# Redesigning a minibinder for a DUF2218 protein, replacement by replacement

The target, from an Actinomycetaceae DUF2218 domain-containing protein: MESVAVVATDRAERYGKQLVGHMSRKISGEWTGQSGYLDFNGRGRVELSAGADALKLELTSDDSETERLEEIVGVHLARFGSKDGMSVAWNRKSSEAGTVQGPYSEEDMKAFAEARKARQKA

The starting minibinder, 73 residues long: SEEERRRRRRERLLPTLEYLLPVYEAEPGGDAEEIRQAIEELRSAEDDEDFEMLYNYYYYAYGVEAEEYLREQ

Predicted starting complex, target first:
Amino acid sequence: MESVAVVATDRAERYGKQLVGHMSRKISGEWTGQSGYLDFNGRGRVELSAGADALKLELTSDDSETERLEEIVGVHLARFGSKDGMSVAWNRKSSEAGTVQGPYSEEDMKAFAEARKARQKA
Amino acid sequence: SEEERRRRRRERLLPTLEYLLPVYEAEPGGDAEEIRQAIEELRSAEDDEDFEMLYNYYYYAYGVEAEEYLREQ
């Protein structure tokens, strides 16, 4: 499956660098200049490219992984950009509807923290 | 001022995480690795704007929790 998100922002390079830097501690990834990638252990790969007005995300994945990888990338990015009202909307090459993450309010960010605490105690 | 108060809260996040780290290391299944990563990222922030993005990302996860824990001590 191929899925693309074009995330409107005038801070695309900074968000791309931050997202890849954060996630590359857990999975393979690298940010250089105005582009980078994240590789999800061979199940999918996101290419990231920063423009003046947008961060472009190009996901290629196994069909069964597409929804989850869209969510993983989109949730992390929209959380970094929550104060800017960032929204990540995926457009799949197929006729299937892509997922949407964000924008996240302060209450949404608190809910993420509560969900994390519940998983730790479980 | 309001700006100074926010700055002091931001400056307290890293020390608070450093305080919590040994608590989470002592707990089976604790989330110590994420706290270590947060500390490394905040210490490595190249400028104030990078720090603000990391602060916004981590504050709701750990800053609020840490303040509640310390208040209850």

The site is mostly helical and rich in positive charge. The binder's third helix runs from the target's R11, R14 and K17, past H22, R79 and F80, to K110 and R116, while its second helix meets the target's H22 and R25.

Every structure here, and every gain, loss or tie, is a computational estimate rather than a measurement. Each trial modifies the baseline, the best design up to that point. Replacements always refer to the binder.

## Trial 1: E49K and D50E

Should E49K and D50E be adopted, the target is predicted to be held far more weakly. In the baseline, E49 forms salt bridges with the target's R11 and R14, and D50 with its R14 and K17. The variant has no reliable placement, but a lysine facing arginines and a lengthened acid could each upset this charge pairing.

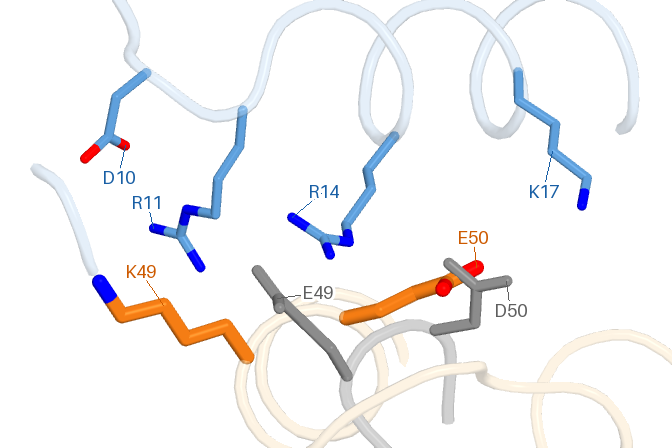
E49K and D50E near target R11, R14 and K17, with old side chains gray, new ones orange and target residues blue. Each close-up shows one of several predicted models, with close polar atoms joined by dashes; some don't hold up in repeat predictions, and the text doesn't count them.

## Trial 2: E49N and L54E

As a variant of the baseline, the design with E49N and L54E is a much weaker predicted binder. Asparagine removes the charge facing the target's R11 and R14, while glutamate puts a charge where leucine rested against its Q18. The complex is too uncertain to show which matters.

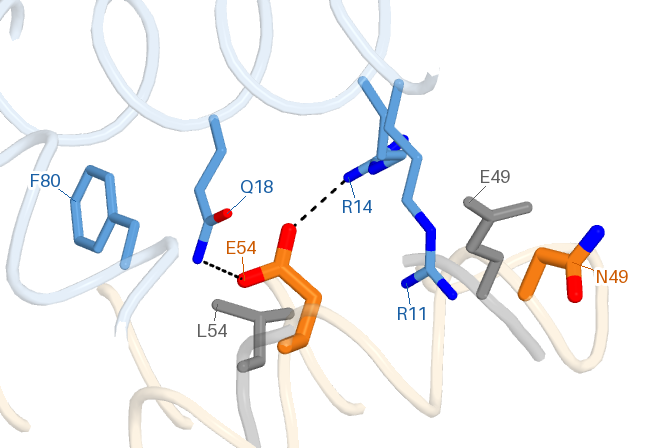
E49N and L54E with target R11, R14, Q18 and F80.

## Trial 3: Y60R and A61Y

Bearing Y60R and A61Y, the binder has essentially unchanged predicted strength. Y60 lies against the target's E106, M109 and K110. Arginine pairs with E106 and hydrogen-bonds to S82, but approaches the like-charged K83. Y61 exchanges alanine's backbone hydrogen bond to target R116 for packing against R79, A113 and R116. Gains and losses may cancel.

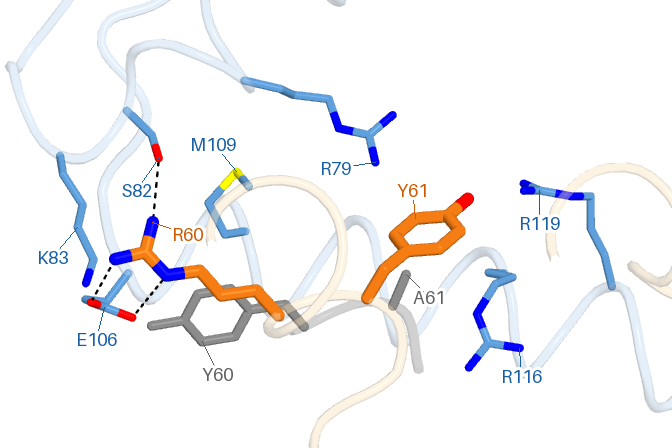
Y60R and A61Y with target R79, S82, K83, E106, M109 and R116.

## Trial 4: P22F, Q37A and A61E

With P22F, Q37A and A61E, the target should be held about as tightly, by prediction. Binder position 22 has no lasting target contact either way. E61 adds salt bridges to the target's R79 and R116, perhaps offsetting the loss of Q37's hydrogen bonds to target H22 and of E40's bridge to target R25.

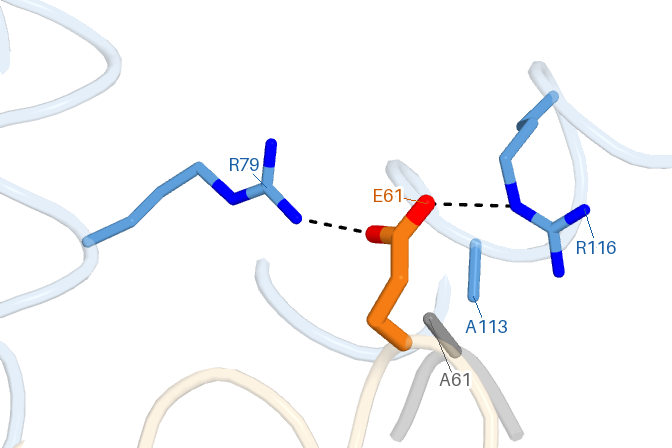
A61E with target R79, A113 and R116.

## Trial 5: E40D and M53I

The variant with E40D and M53I is a stronger predicted binder and becomes the baseline. The shorter acid at 40 keeps its salt bridge to target R25. In the third helix, isoleucine retains methionine's contacts with the target's R11, R14 and Y15 and adds Q18 and F80. A snugger fit for this branched, nonpolar side chain is the likelier explanation, though neither replacement is tested alone.

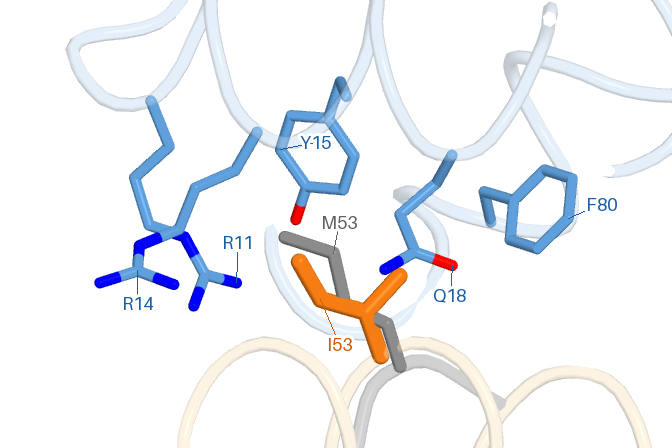
M53I with target R11, R14, Y15, Q18 and F80.

## Trial 6: Q37E and Y57E

Carrying Q37E and Y57E, the binder is expected to bind less strongly. E57 forms salt bridges with the target's R79 and R116 and still touches F80, but loses tyrosine's hydrogen bonds and packing with H22 and R79. E37 also lets go of target H22. Even on this positive surface, extra charge seems a poor trade for those close contacts.

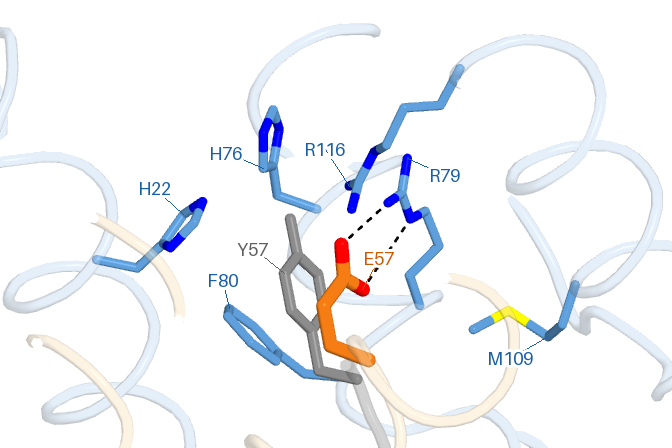
Y57E with target H22, H76, R79, F80 and R116.

## Trial 7: D50E and E52K

Should D50E and E52K be adopted, the modelled hold on the target becomes far weaker, with no dependable docked arrangement. E52 has no steady partner, though lysine there makes the binder less negative. D50E keeps its charge but adds a carbon, which may misplace the acid between the target's R14 and K17.

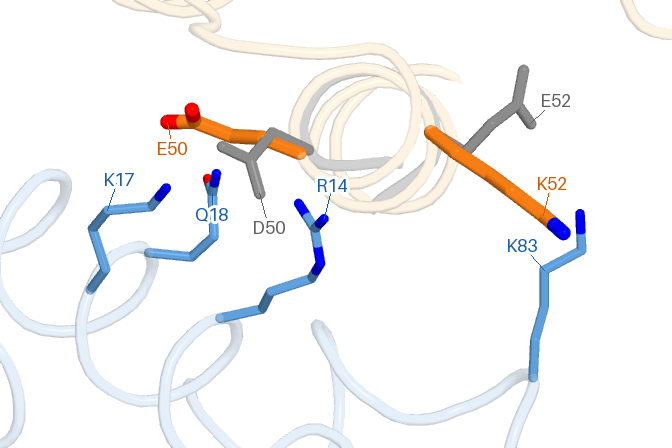
D50E and E52K, overlaid on the baseline's pose, with target R14, K17, Q18 and K83.

## Trial 8: D31E and D50Q

As a variant, D31E with D50Q is predicted to be a far weaker binder. The first lengthens a loop residue that meets the target's R116 and Q120. The second removes the charge bridging its R14 and K17. No trustworthy complex emerges, and position 50 is again a suspect.

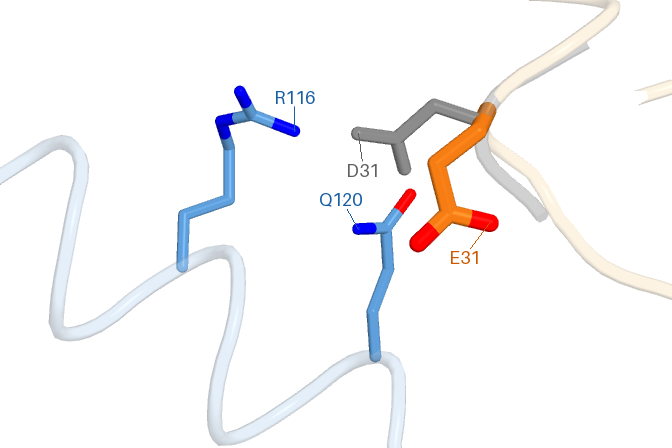
D31E, overlaid on the baseline's pose, with target R116 and Q120.

## Trial 9: D50Y and I53L

Bearing D50Y and I53L, the binder binds much less strongly in the model, and its position is unresolved. Tyrosine cannot make aspartate's salt bridges, and leucine reshapes the side chain nestled against the target's Y15 and F80. Each trial altering D50 has fallen sharply, suggesting a need for a short acid, although each includes a second replacement.

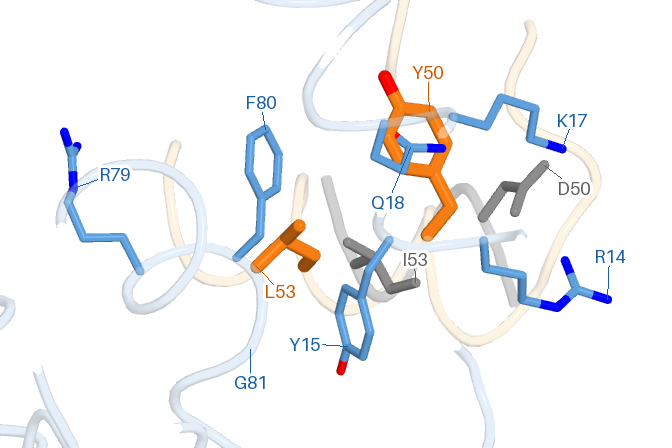
D50Y and I53L, overlaid on the baseline's pose, with target R14, Y15, K17, Q18 and F80.

## Trial 10: N56A and Y57T

If N56A and Y57T are adopted, the predicted grip loosens greatly. Alanine cannot reproduce N56's hydrogen bonds to the target's S82 and R79 backbone. Threonine is probably too small to span target H22, R79 and F80 as tyrosine does. The variant's placement is uncertain, so these losses are inferred.

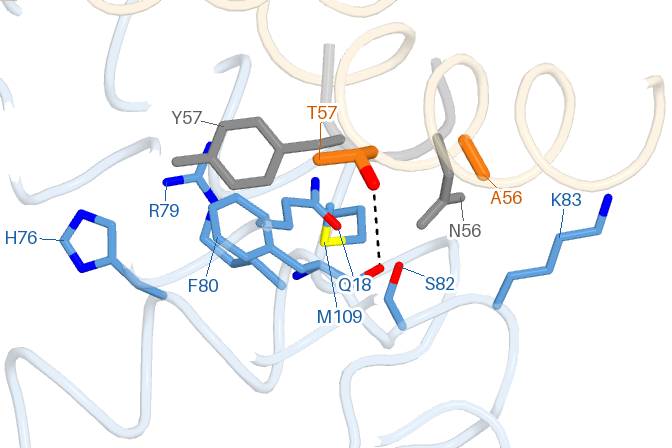
N56A and Y57T with target H76, R79, F80, S82 and K83.

## Trial 11: E27F, G29P and E49Y

The variant combining E27F, G29P and E49Y is a weaker predicted binder, with no convincing bound structure. The two loop positions have little contact with the target, though proline could constrain the loop. Y49 puts a bulky, neutral ring where an acid paired with target R11 and R14. The effects cannot be separated.

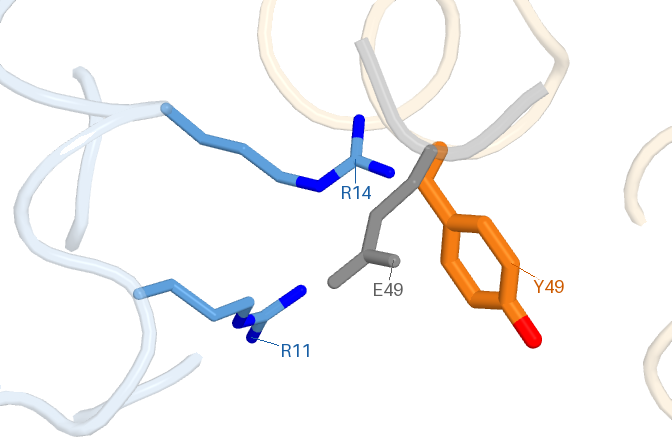
E49Y with target R11 and R14.

## Trial 12: E33D, L54A and V64I

Bearing E33D, L54A and V64I, the binder is predicted to bind far more strongly, and all three enter the baseline. D33 only grazes target R25, while I64 reaches target K110, which valine does not. A54 gives up most of leucine's contact with target Q18, and the binder's E41 now hydrogen-bonds to Q18 while losing its bridge to R25. N56 gains a bond to the target's F80 backbone.

Trimming position 54 may let its neighbors settle more closely, but no replacement can take sole credit.

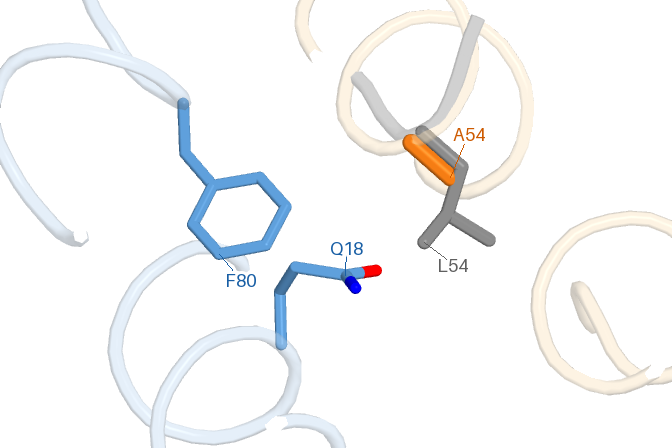
L54A with target Q18 and F80.

## Trial 13: E41Q and I64V

Should E41Q and I64V be adopted, the target is expected to be held more weakly. Glutamine loses the charge but still hydrogen-bonds to the target's Q18 and H22 backbone. Returning to valine at 64 removes the contact with target K110. That supports a role for isoleucine's extra carbon without isolating it.

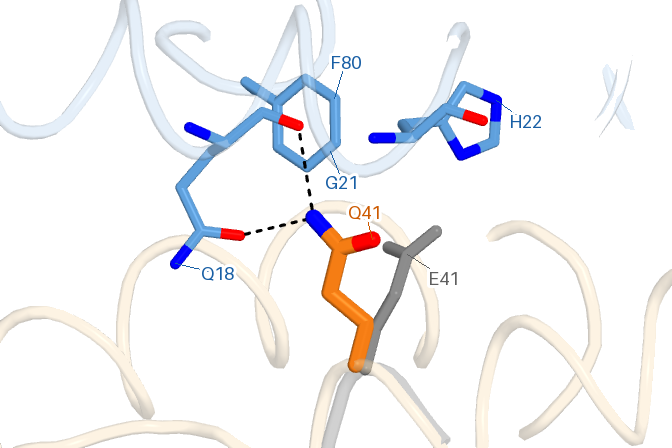
E41Q with target Q18, G21, H22 and F80.

## Trial 14: Q37R and E41I

As a variant of the baseline, Q37R with E41I is a far weaker binder by computation. Both original residues hydrogen-bond to target H22. Isoleucine's side chain cannot, and arginine brings positive charge to a position beside target R25. Repulsion is plausible, but there is no reliable complex to confirm it.

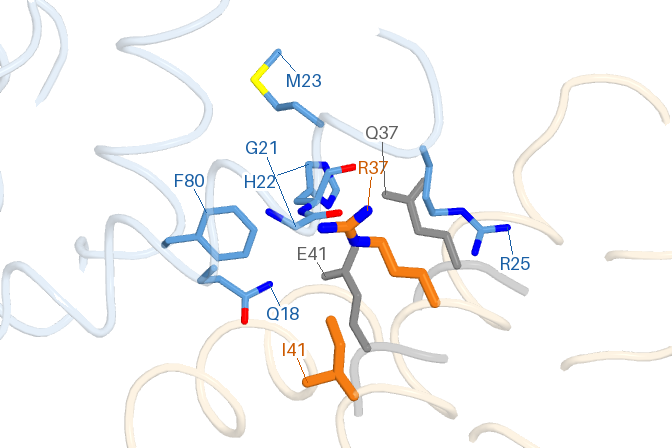
Q37R and E41I, overlaid on the baseline's pose, with target Q18, H22 and R25.

## Trial 15: T16A and Y58W

With T16A and Y58W, the binder's predicted strength rises, and both are carried forward. Position 16 makes no steady target contact. W58 replaces tyrosine's hydrogen bond to target H22 with packing, and its broad ring may suit the histidine better. Elsewhere, the binder's Y24 gains a hydrogen bond to target R116 while D31 loses its links to R116 and Q120, so the benefit need not be local.

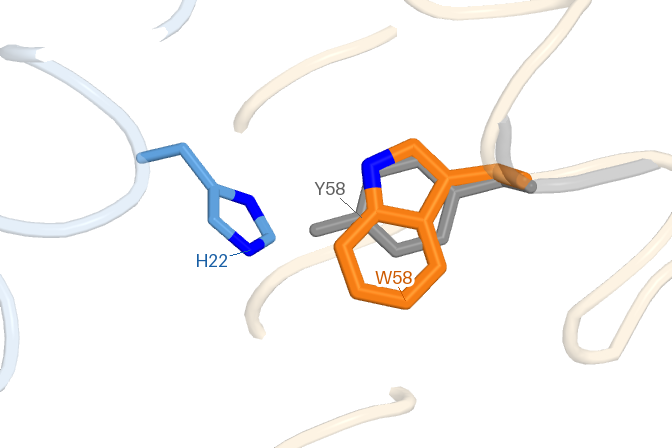
Y58W with target H22.

## Trial 16: E41V and Y57F

Adopting E41V and Y57F leaves the target held about equally tightly in the prediction. V41 drops the contacts with target Q18 and H22. F57 loses the hydrogen bond to target R79 but still lies against H22, H76, R79 and F80. The ring at 57 thus appears to matter more than its hydroxyl, and E41's bonds look dispensable here.

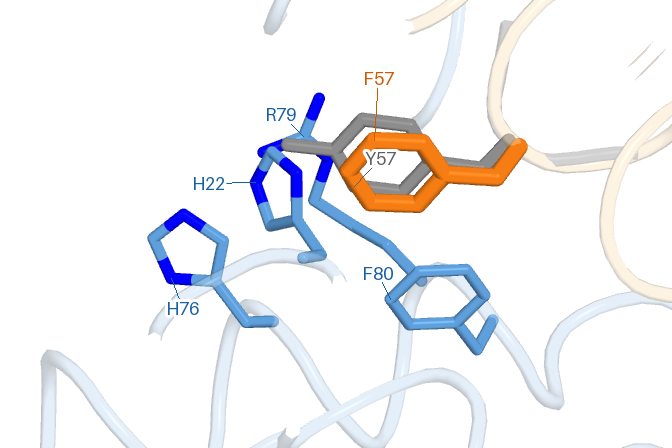
Y57F with target H22, H76, R79 and F80.

## Trial 17: R12A, Y19F and E46P

The variant with R12A, Y19F and E46P is predicted to be about as effective a binder as the baseline. Binder positions 12 and 19, in the first helix, make no regular target contact before or after. Proline at loop position 46 gives up a salt bridge to target K17, perhaps cheaply because D50 also pairs with that lysine.

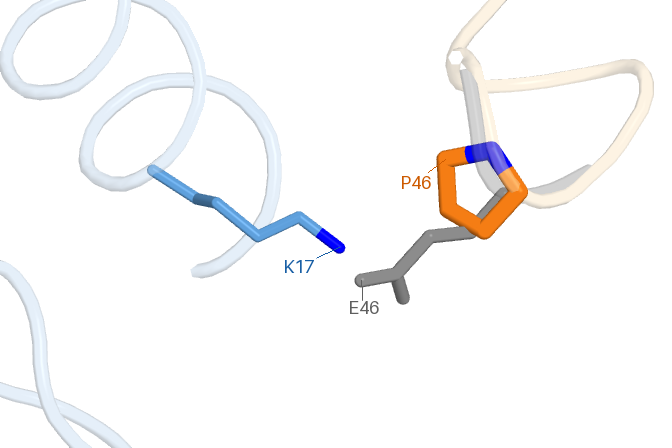
E46P with target K17.

## Trial 18: E49L and Y62W

Bearing E49L and Y62W, the binder binds with much the same computed strength. L49 loses the salt bridge to target R14 but stays against its side chain. W62 still rests on target R116 without tyrosine's hydrogen bonds to R116 and Q120, while D31 regains Q120. An acid at 49 is apparently optional in this setting.

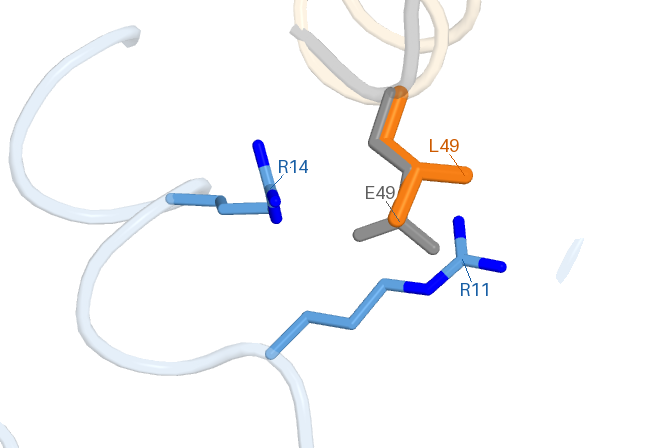
E49L with target R11 and R14.

## Trial 19: E49W and A61Y

Should E49W and A61Y be adopted, the predicted hold is far weaker. W49 lies against the target's R11 and R14 with no salt bridge. Y61 loses the backbone bond to target R116 but hydrogen-bonds to R79 and packs against R79, F112, A113 and R116. Elsewhere, the binder's Y24 and E41 lose hydrogen bonds.

The contacts do not explain so large a drop. Since A61Y appears in an earlier tie, bulk at 49 is a reasonable but unproven suspect.

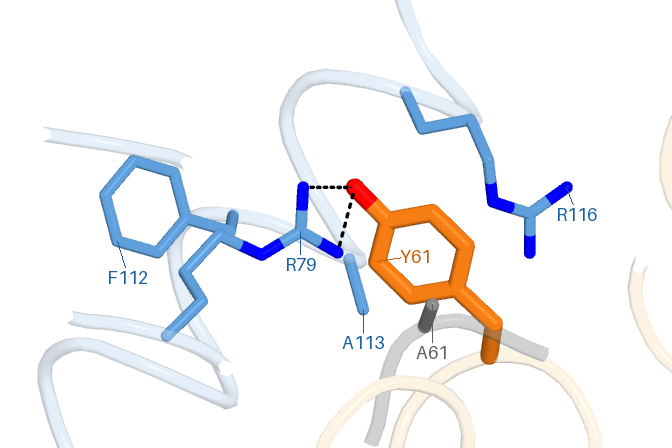
A61Y with target R79, F112, A113 and R116.

## The final design

The best design comes from trial 15 and carries T16A, E33D, E40D, M53I, L54A, Y58W and V64I. It is predicted to bind far more strongly than the start, with a confidently modelled interface.

Its sequence: SEEERRRRRRERLLPALEYLLPVYEAEPGGDADEIRQAIDELRSAEDDEDFEIAYNYWYYAYGIEAEEYLREQ

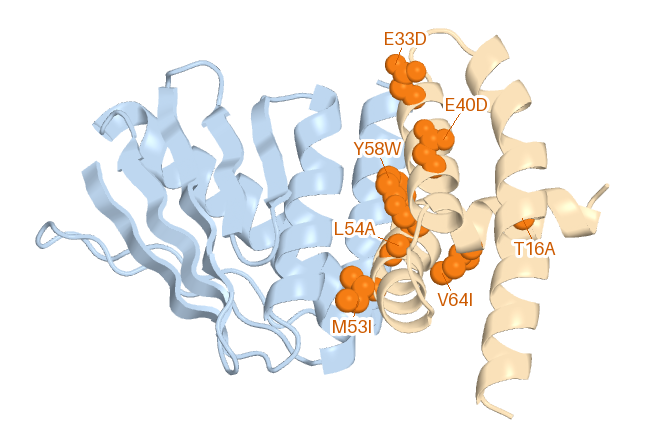
The final complex, with the target pale blue, the binder pale orange and side chains that differ from the start as orange spheres.

## What this target wants from a binder

The predictions favor a third helix that combines well-placed acids with close packing, though the evidence comes from grouped replacements. Aspartate at 50 pairs with the target's R14 and K17, supported by D47. Isoleucine at 53 fits against target Y15 and F80, beside a small alanine at 54. Asparagine at 56 bonds to the target's S82 and nearby backbone, and an aromatic ring at 57 covers target H22, H76, R79 and F80.

The favored design also sets tryptophan at 58 against target H22 and isoleucine at 64 against target K110. In the second helix, Q37 and E41 offer hydrogen bonds around target H22, and an acid at 40 meets target R25. Positions 46 and 60 to 62 appear more forgiving, and 49 accepts glutamate or leucine.

The predictions discourage replacing D50, even with glutamate, or removing the ring at 57. Positive charges at 37 or 49, large rings at 49 and glutamate at 54 appear only in weaker predicted binders. Extra salt bridges or larger side chains are no guarantee of improvement: the predictions favor matching each side chain's size and charge to its spot.